Side-chain replacements in a minibinder for a peptidase A2 domain protein

The starting design was an 82-residue minibinder of helices and two strands, set against a peptidase A2 domain-containing protein from the TACK group of archaea. All structures here were computed, and every verdict on binding came from a prediction, not a measurement.

Target sequence: MGVFRVRATIWNVQEPSKRTDVDLLVDTGSTYTVIPQSVLEKLGVVSIRTVRLRLADNRVIERPLGEVGIEIEGFRATATPAVFGEDDVYLLGSVTMEQLGLAPDPVEKRLKPVEALLMNSSSNLQRHRNMNGSYTSAKVST

Starting binder: DRRLRRFLRRLFDAGDRVARAVRRGDDREADRVIRRFARNVANPRLRRAGIRFLRLVKELERRGLRVVSYSYHGGDLWIRAR

Backbone model:
């Protein structure tokens, strides 16, 4: 079980000029990406709902959830759910990694594209079953 | 390559604007975003690829798919939607 961090740029979806860089711990055990509340508030991110989180000690807490744009190493999600977290808690969660089409490689300590993203063809309908349903992939050659 | 990175940032920013506009039903704004992007790309090959990319974002959203992410690798621009 390798532990590593990645640099991400996050921004307010409604005002993309409000942005900052953060270092996120890659954590496949976290459903959602977690960013300190103070950071999200500084970006002007507002909560869109509340989510329940199960802590390691089995307590359940409720936290606000918002959305941010996020980019990691050239992979960009238009809006990813982000929990308003405690100070100094910076986690990259599984929903965000699935949106980006990335998975951790603990040996190389980096994120790698999932193999289905590498399938070539302008006609390919690529489907992945996951917690959130199927994805369609499309490409434009440069 | 700093020029390619700048092109990709501008392209993906435009993609976000196109997707949001289509979700609001504002096809005219989506088209304006594409034209504005194109005017600011001097390299014709990159301009054509960018226009095709943005039109594809628009088309996927018009079909009711939600564009969730973009990337560039292997010489190709990629869109994921659901």
């Amino acid at each position: 079980m390798g532990v590593f961090r990645v640099r991400a740029t996050i921004w307010n979806v409604q005002e993309p000029s409000k942005r900052t860089d953060v270092d996120l711990l890659v954590d496949t055990g976290s459903t959602y990406t977690v960013i300190p509340q103070s950071v999200l508030e500084k970006l002007g991110v507002v909560s869109i709902r509340t989510v329940r989180l199960r802590l390691a000690d089995n307590r359940v807490i409720e936290r606000p959830l918002g959305e941010v744009g996020i980019e990691i190493e050239g992979f960009r999600a238009t809006a990813t759910p982000a929990v308003f977290g405690e100070d100094d808690v910076y986690l990259l969660g599984s929903v965000t990694m699935e949106q980006l089409g990335l998975a951790p490689d603990p040996v190389e300590k980096r994120l790698k594209p999932v193999e289905a993203l590498l399938m070539n063809s302008s006609s390919n309908l690529q489907r992945h079953r996951n917690m959130n349903g199927s994805y369609t992939s499309a490409k434009v050659s440069t | 390559d700093r020029r390619l990175r700048r092109f990709l940032r501008r392209l993906f920013d435009a993609g976000d604007r196109v997707a949001r506009a289509v979700r609001r039903g504002d096809d005219r704004e989506a088209d304006r975003v594409i034209r504005r992007f194109a005017r600011n790309v001097a390299n014709p090959r990159l301009r054509r690829a960018g226009i095709r990319f943005l039109r594809l974002v628009k088309e996927l959203e018009r079909r009711g798919l939600r564009v969730v992410s973009y990337s560039y690798h292997g010489g190709d621009l990629w869109i994921r939607a659901r």

The binder's first strand paired, backbone to backbone, with target Arg76 and Thr78, while its second ran along target residues 136 to 142. Its first helix met target Arg76, and its third rested on target Ala138, Val140 and Thr142. Each candidate carried one replacement in the binder and was compared with the parent, the best design up to that point.

The first candidate, F12N, replaced a first-helix phenylalanine that lay against target Arg76. Following this replacement, predicted binding was greatly reduced. The binder could no longer be placed reliably, perhaps because a small polar amide cannot cover the arginine or support the helix as an aromatic ring does.

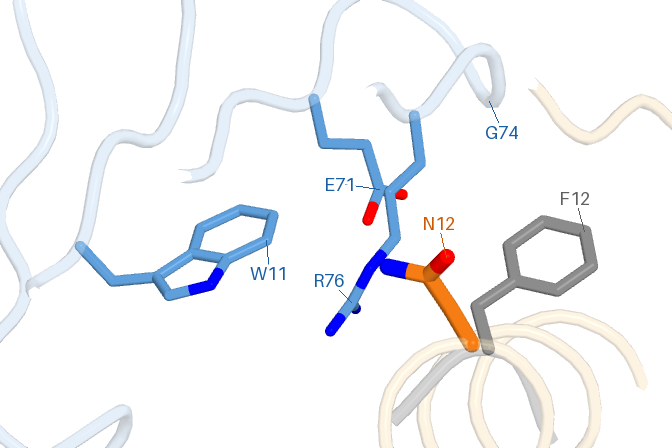
F12N overlaid on the parent's pose, with the old side chain gray, the new one orange, and target Trp11, Glu71, Gly74 and Arg76 blue. In every panel, a dashed line is a polar contact in that particular model; only those that persist from model to model count as bonds in the text.

R45K changed a third-helix arginine that hydrogen-bonded to the backbone of target Thr142. In the model, it seemed neutral for binding, and the parent was kept. Lysine found no lasting contact, but binder His73 reached target Pro113 and binder Arg80 formed a salt bridge with target Glu115, possibly offsetting the loss.

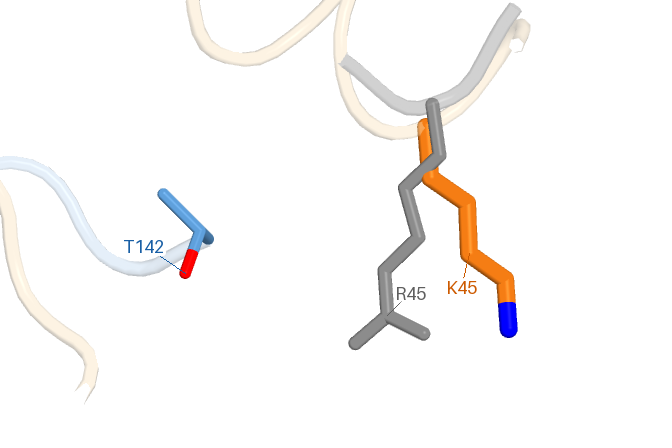
R45K beside target Thr142.

Y70I altered a first-strand tyrosine that paired with the backbone of target Arg76 and leaned on both that residue and Thr78. With isoleucine in place, the binder was expected to bind about as well as the parent. The backbone bond and Arg76 packing survived, suggesting that the lost Thr78 contact mattered little.

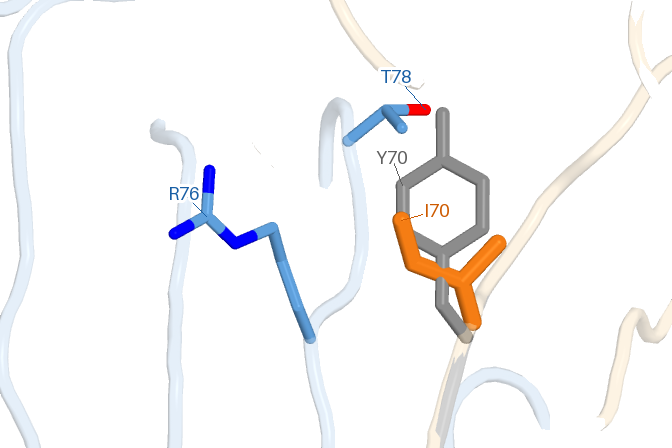
Y70I with target Arg76 and Thr78.

Farther along that strand, H73F replaced a histidine that touched target Phe75. The computed call was better binding, and this candidate became the parent. Phenylalanine kept that contact and added target Pro113, Ala116 and Met119, while binder Arg80 gained a salt bridge to target Glu115. A nonpolar ring probably suited this largely hydrophobic patch better than the polar imidazole.

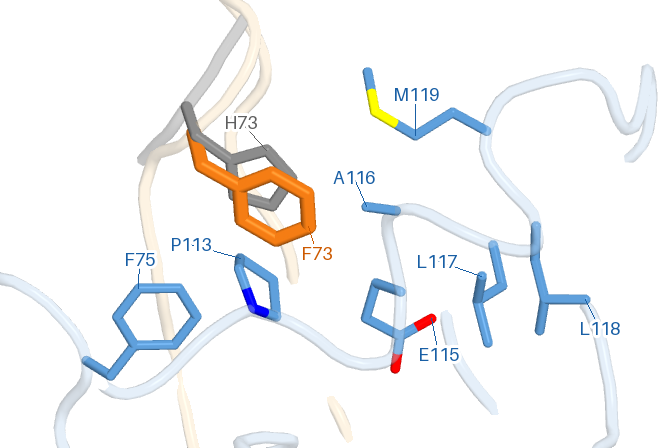
H73F among target Phe75, Pro113, Glu115, Ala116 and Met119.

S71Q lengthened a first-strand serine that also lay against target Phe75. Following the replacement, predicted binding fell sharply. No dependable arrangement of the complex emerged, and one possible reason is that glutamine needed more room than the paired strands allowed.

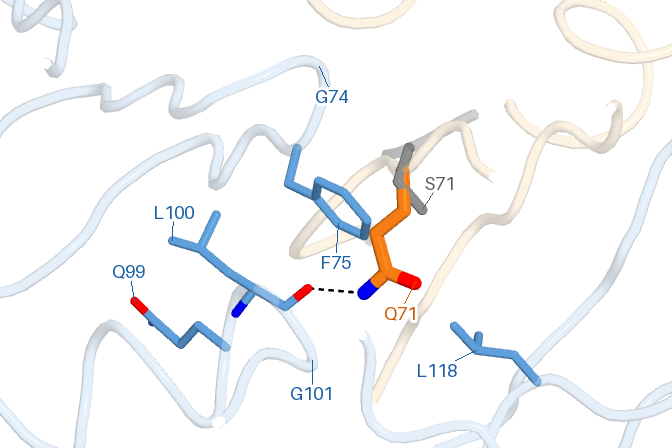
S71Q near target Phe75, Gln99 and Leu100.

In the second strand, I79V trimmed an isoleucine that shared a backbone hydrogen bond with target Ala138. This seemed to help modelled binding, so it was carried forward with H73F. Valine kept the bond and now also nestled against Ala138, while binder Phe53 met target Val140 and binder Arg82 met target Asn132. Removing one carbon may have let the surfaces settle closer.

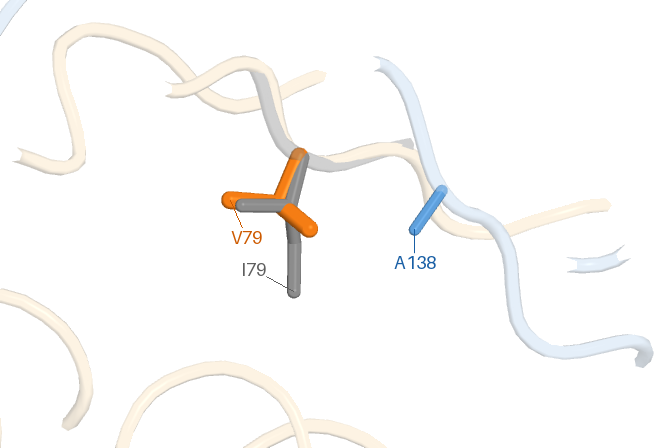
I79V opposite target Ala138.

A81I enlarged a second-strand alanine whose backbone bonded to target Thr136. With it in place, the binder was predicted to bind less well. Isoleucine added packing on Thr136, but binder Arg45 and Leu56 lost contact with target Thr142 and Ala138, respectively. Its branched shape may have fitted awkwardly, although the contacts do not settle the cause.

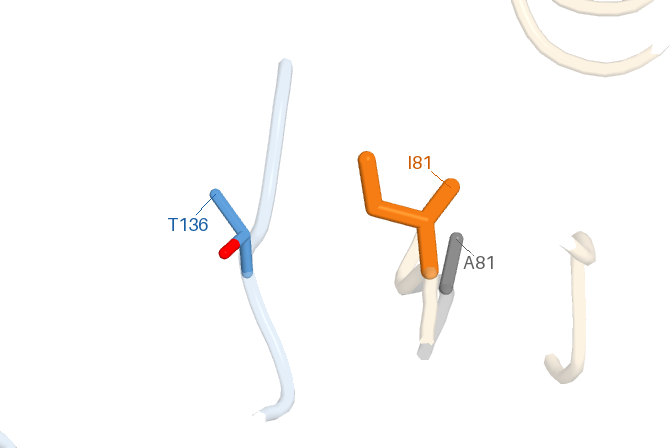
A81I opposite target Thr136.

L56E put a charge in place of a third-helix leucine resting on target Ala138. The prediction was weaker binding. Glutamate still touched the alanine, but binder Arg82 lost its hydrogen bond and packing with target Asn132. An alanine methyl offers a carboxylate nothing in return for displaced water, which may explain the cost.

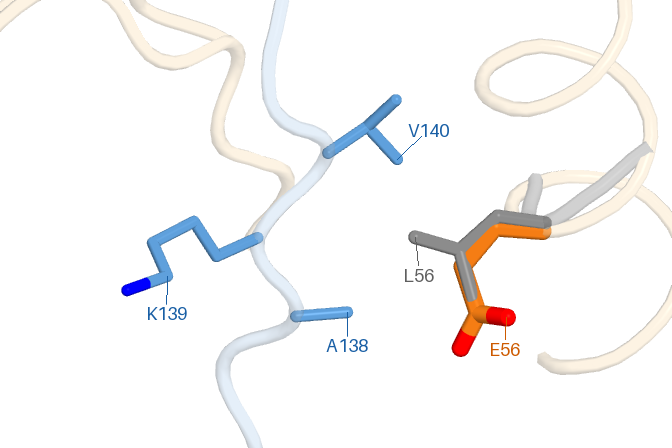
L56E near target Ala138, Lys139 and Val140.

A81Y returned to the alanine paired with target Thr136. Following this replacement, predicted binding was enhanced, and Tyr81 joined Phe73 and Val79 in the parent. Tyrosine kept the backbone bond and lay against Thr136, although binder Leu56 let go of target Ala138 and binder Arg82 of target Asn132. Isoleucine had touched the same threonine without benefit, so the flat ring may have made the difference.

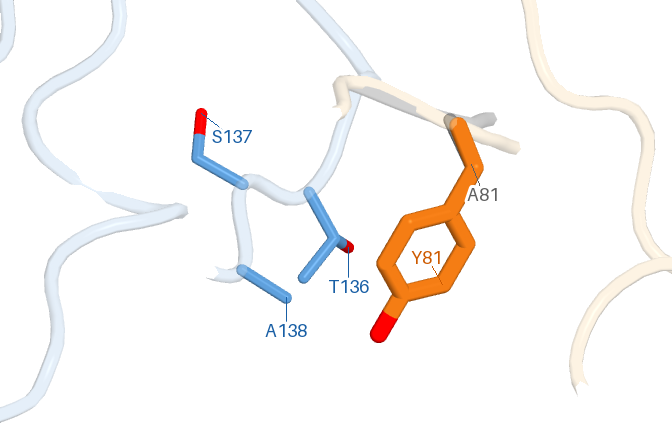
A81Y alongside target Thr136, Ser137 and Ala138.

D16S removed a first-helix aspartate that formed a salt bridge with target Arg76 and touched target Thr78. It appeared to leave computed binding about the same, and was not kept. Serine only grazed Thr78. The salt bridge was apparently dispensable, perhaps because binder Asp13 also paired with that arginine.

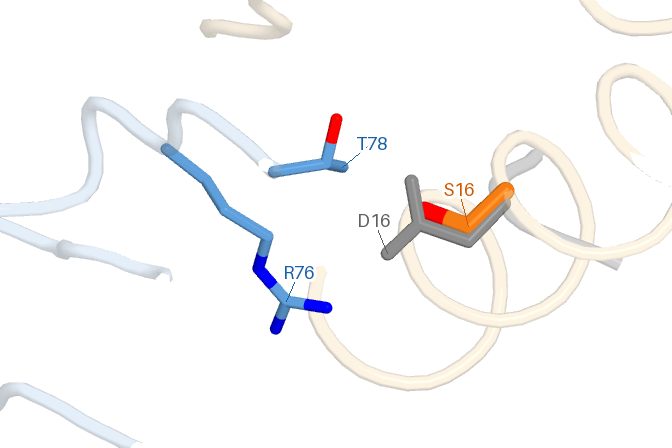
D16S with target Arg76 and Thr78.

Y81L exchanged the tyrosine lying on target Thr136 for an aliphatic side chain. With leucine there, the binder was expected to bind far worse. The model gave no trustworthy placement, which suggests, as the isoleucine result did, that hydrophobic bulk alone was not enough here.

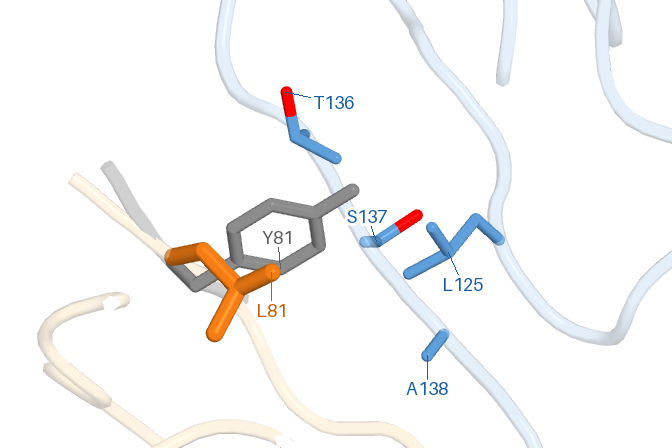
Y81L near target Leu125, Thr136, Ser137 and Ala138.

S69L replaced a first-strand serine that sat against target Ala77 and Leu100 and hydrogen-bonded to the backbone of target Gln99. The computed verdict was much weaker binding. The complex had no well-defined geometry. Leucine lacks the hydroxyl for such a bond and probably crowded a space that fitted serine.

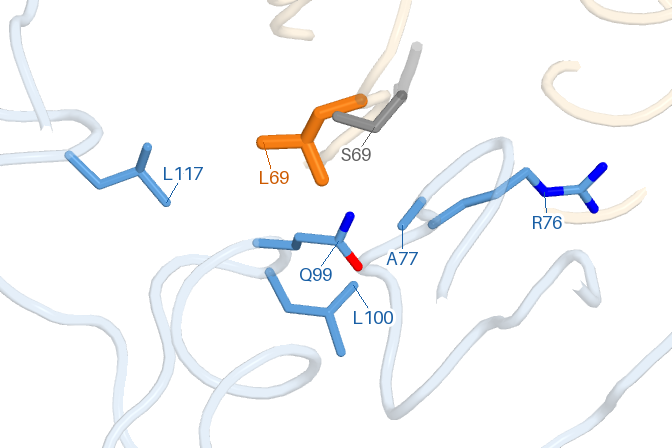
S69L among target Ala77, Gln99 and Leu100.

R52M changed a third-helix arginine that leaned on target Val140. Following the replacement, predicted binding was essentially unaltered, and the parent stayed. Methionine made the same contact, so the arginine had probably contributed through its hydrocarbon stem more than its charge.

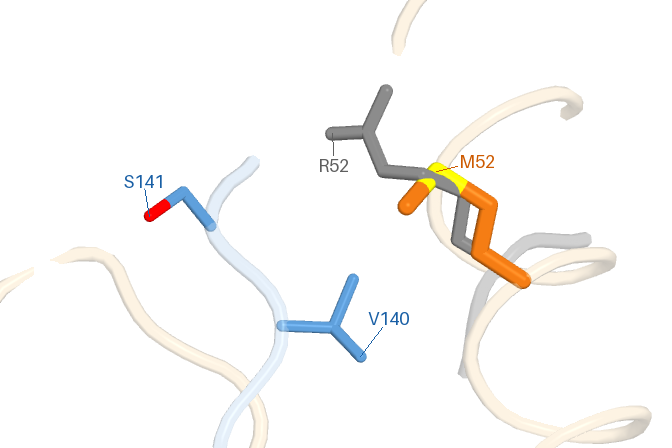
R52M beside target Val140 and Ser141.

D16W placed a large ring system where aspartate had bridged to target Arg76 and touched target Thr78. This seemed to hurt modelled binding severely. No reliable docking remained. Since serine had been tolerated, the bulk of tryptophan was a likelier cause than the missing charge.

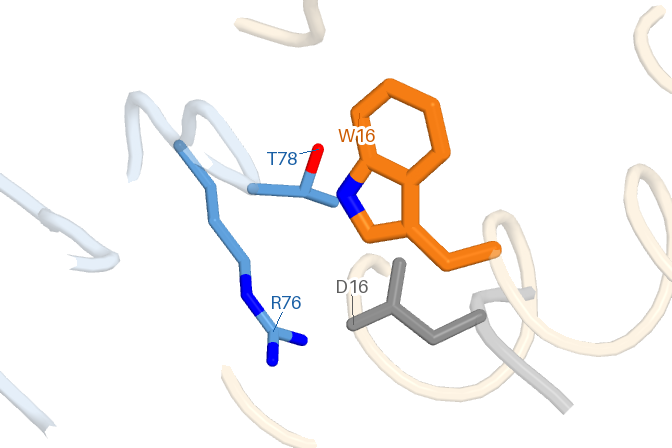
D16W with target Arg76 and Thr78.

W78Y changed a second-strand tryptophan that spanned target Glu115, Ser137 and Lys139. With tyrosine in place, the binder was predicted to hold the target less tightly. Of those contacts only Lys139 remained, and binder Arg45 and Val79 lost their packing on target Thr142 and Ala138. The smaller ring presumably could not bridge two target segments as the indole had.

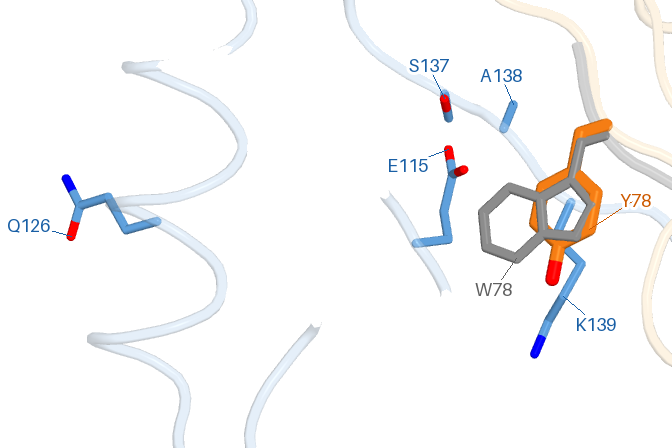
W78Y with target Glu115, Ser137 and Lys139.

R80Q replaced a second-strand arginine that hydrogen-bonded to target Ser137 and the backbones of target Glu98 and Gln99, touched Gly101 and formed a salt bridge with Glu115. The computed call was far worse binding. Glutamine merely brushed the target, and binder Phe73 and Trp78 lost contact with Glu115, though the first strand gained some contacts. A shorter, neutral side chain probably could not sustain the arginine's polar network.

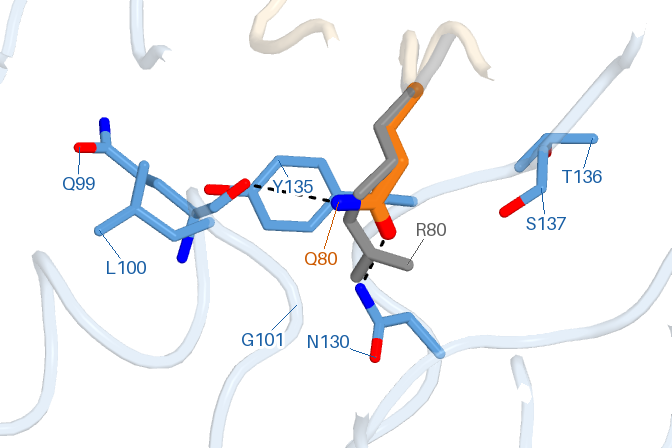
R80Q near target Gln99, Gly101, Tyr135 and Ser137.

Y81E put an acid in place of the tyrosine resting on target Thr136. Following this replacement, predicted binding dropped steeply. The binder's position became uncertain. Flexible, charged glutamate probably made a poor substitute for the ring, the only one of four replacements here to improve on its parent.

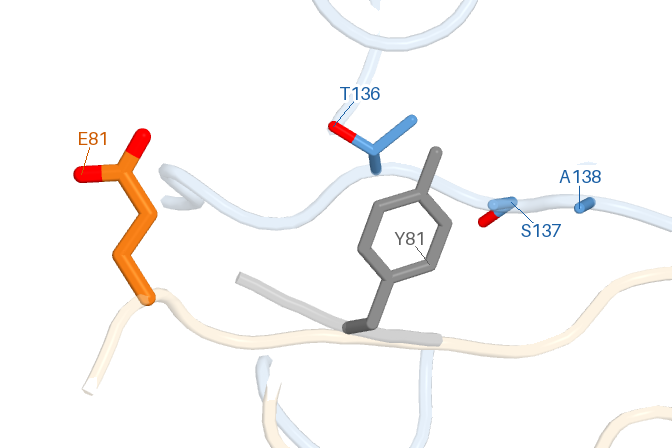
Y81E overlaid on the parent's pose, with target Thr136, Ser137 and Ala138.

L77S shrank a second-strand leucine that paired with the backbone of target Val140 and pressed against target Thr142. In the model, it appeared to harm binding greatly. The backbone bond survived, but the Thr142 packing vanished. Binder Arg45 and Val79 also lost their packing, and binder Arg80 its bond to target Gln99, suggesting that leucine had helped seat the whole strand.

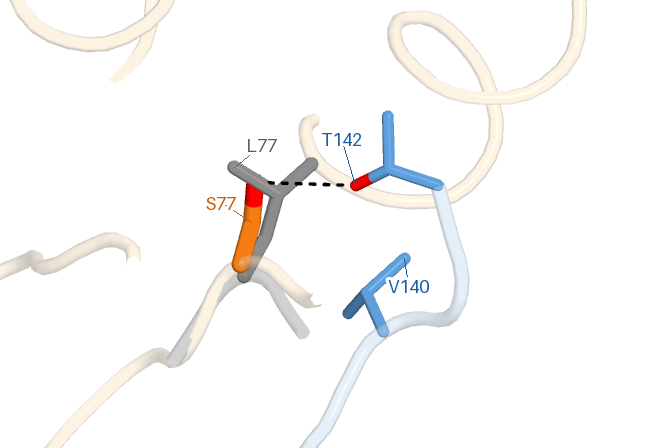
L77S beside target Val140 and Thr142.

The best design combined H73F, I79V and A81Y. It was predicted to bind far better than the starting design, with a confidently modelled interface.

Final binder: DRRLRRFLRRLFDAGDRVARAVRRGDDREADRVIRRFARNVANPRLRRAGIRFLRLVKELERRGLRVVSYSYFGGDLWVRYR

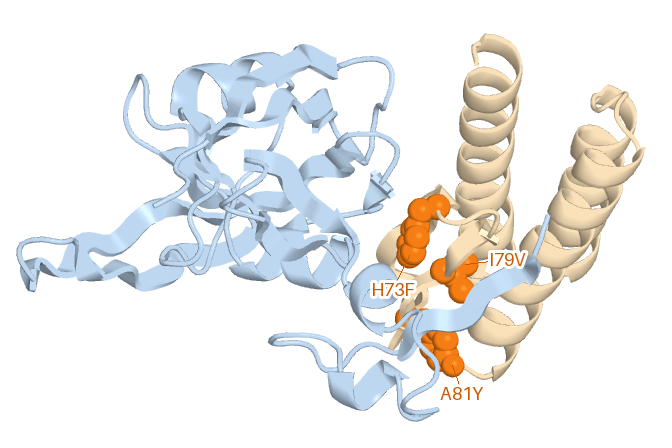
The final complex, with the target pale blue, the binder pale orange and the side chains changed by H73F, I79V and A81Y as orange spheres.

For this target, the predictions favor a binder that pairs one strand with target residues 76 to 78 and another with residues 136 to 142, with side chains closely fitted along both. On the binder, they favor phenylalanine at 73 for the patch around target Phe75 and Pro113, compact valine at 79 against target Ala138, and tyrosine at 81 over target Thr136. They also favor keeping binder Phe12 on target Arg76, the nonpolar bulk of binder Leu77, the broad ring of binder Trp78, and binder Arg80 with its hydrogen bonds and salt bridge to target Glu115.

The binder tolerated lysine at 45, methionine at 52, isoleucine at 70 and serine at 16, without predicted gain. The models argue against enlarging binder Ser69 or Ser71, placing a bulky ring at 16, introducing an acid at 56 or 81, or using a branched aliphatic side chain at 81.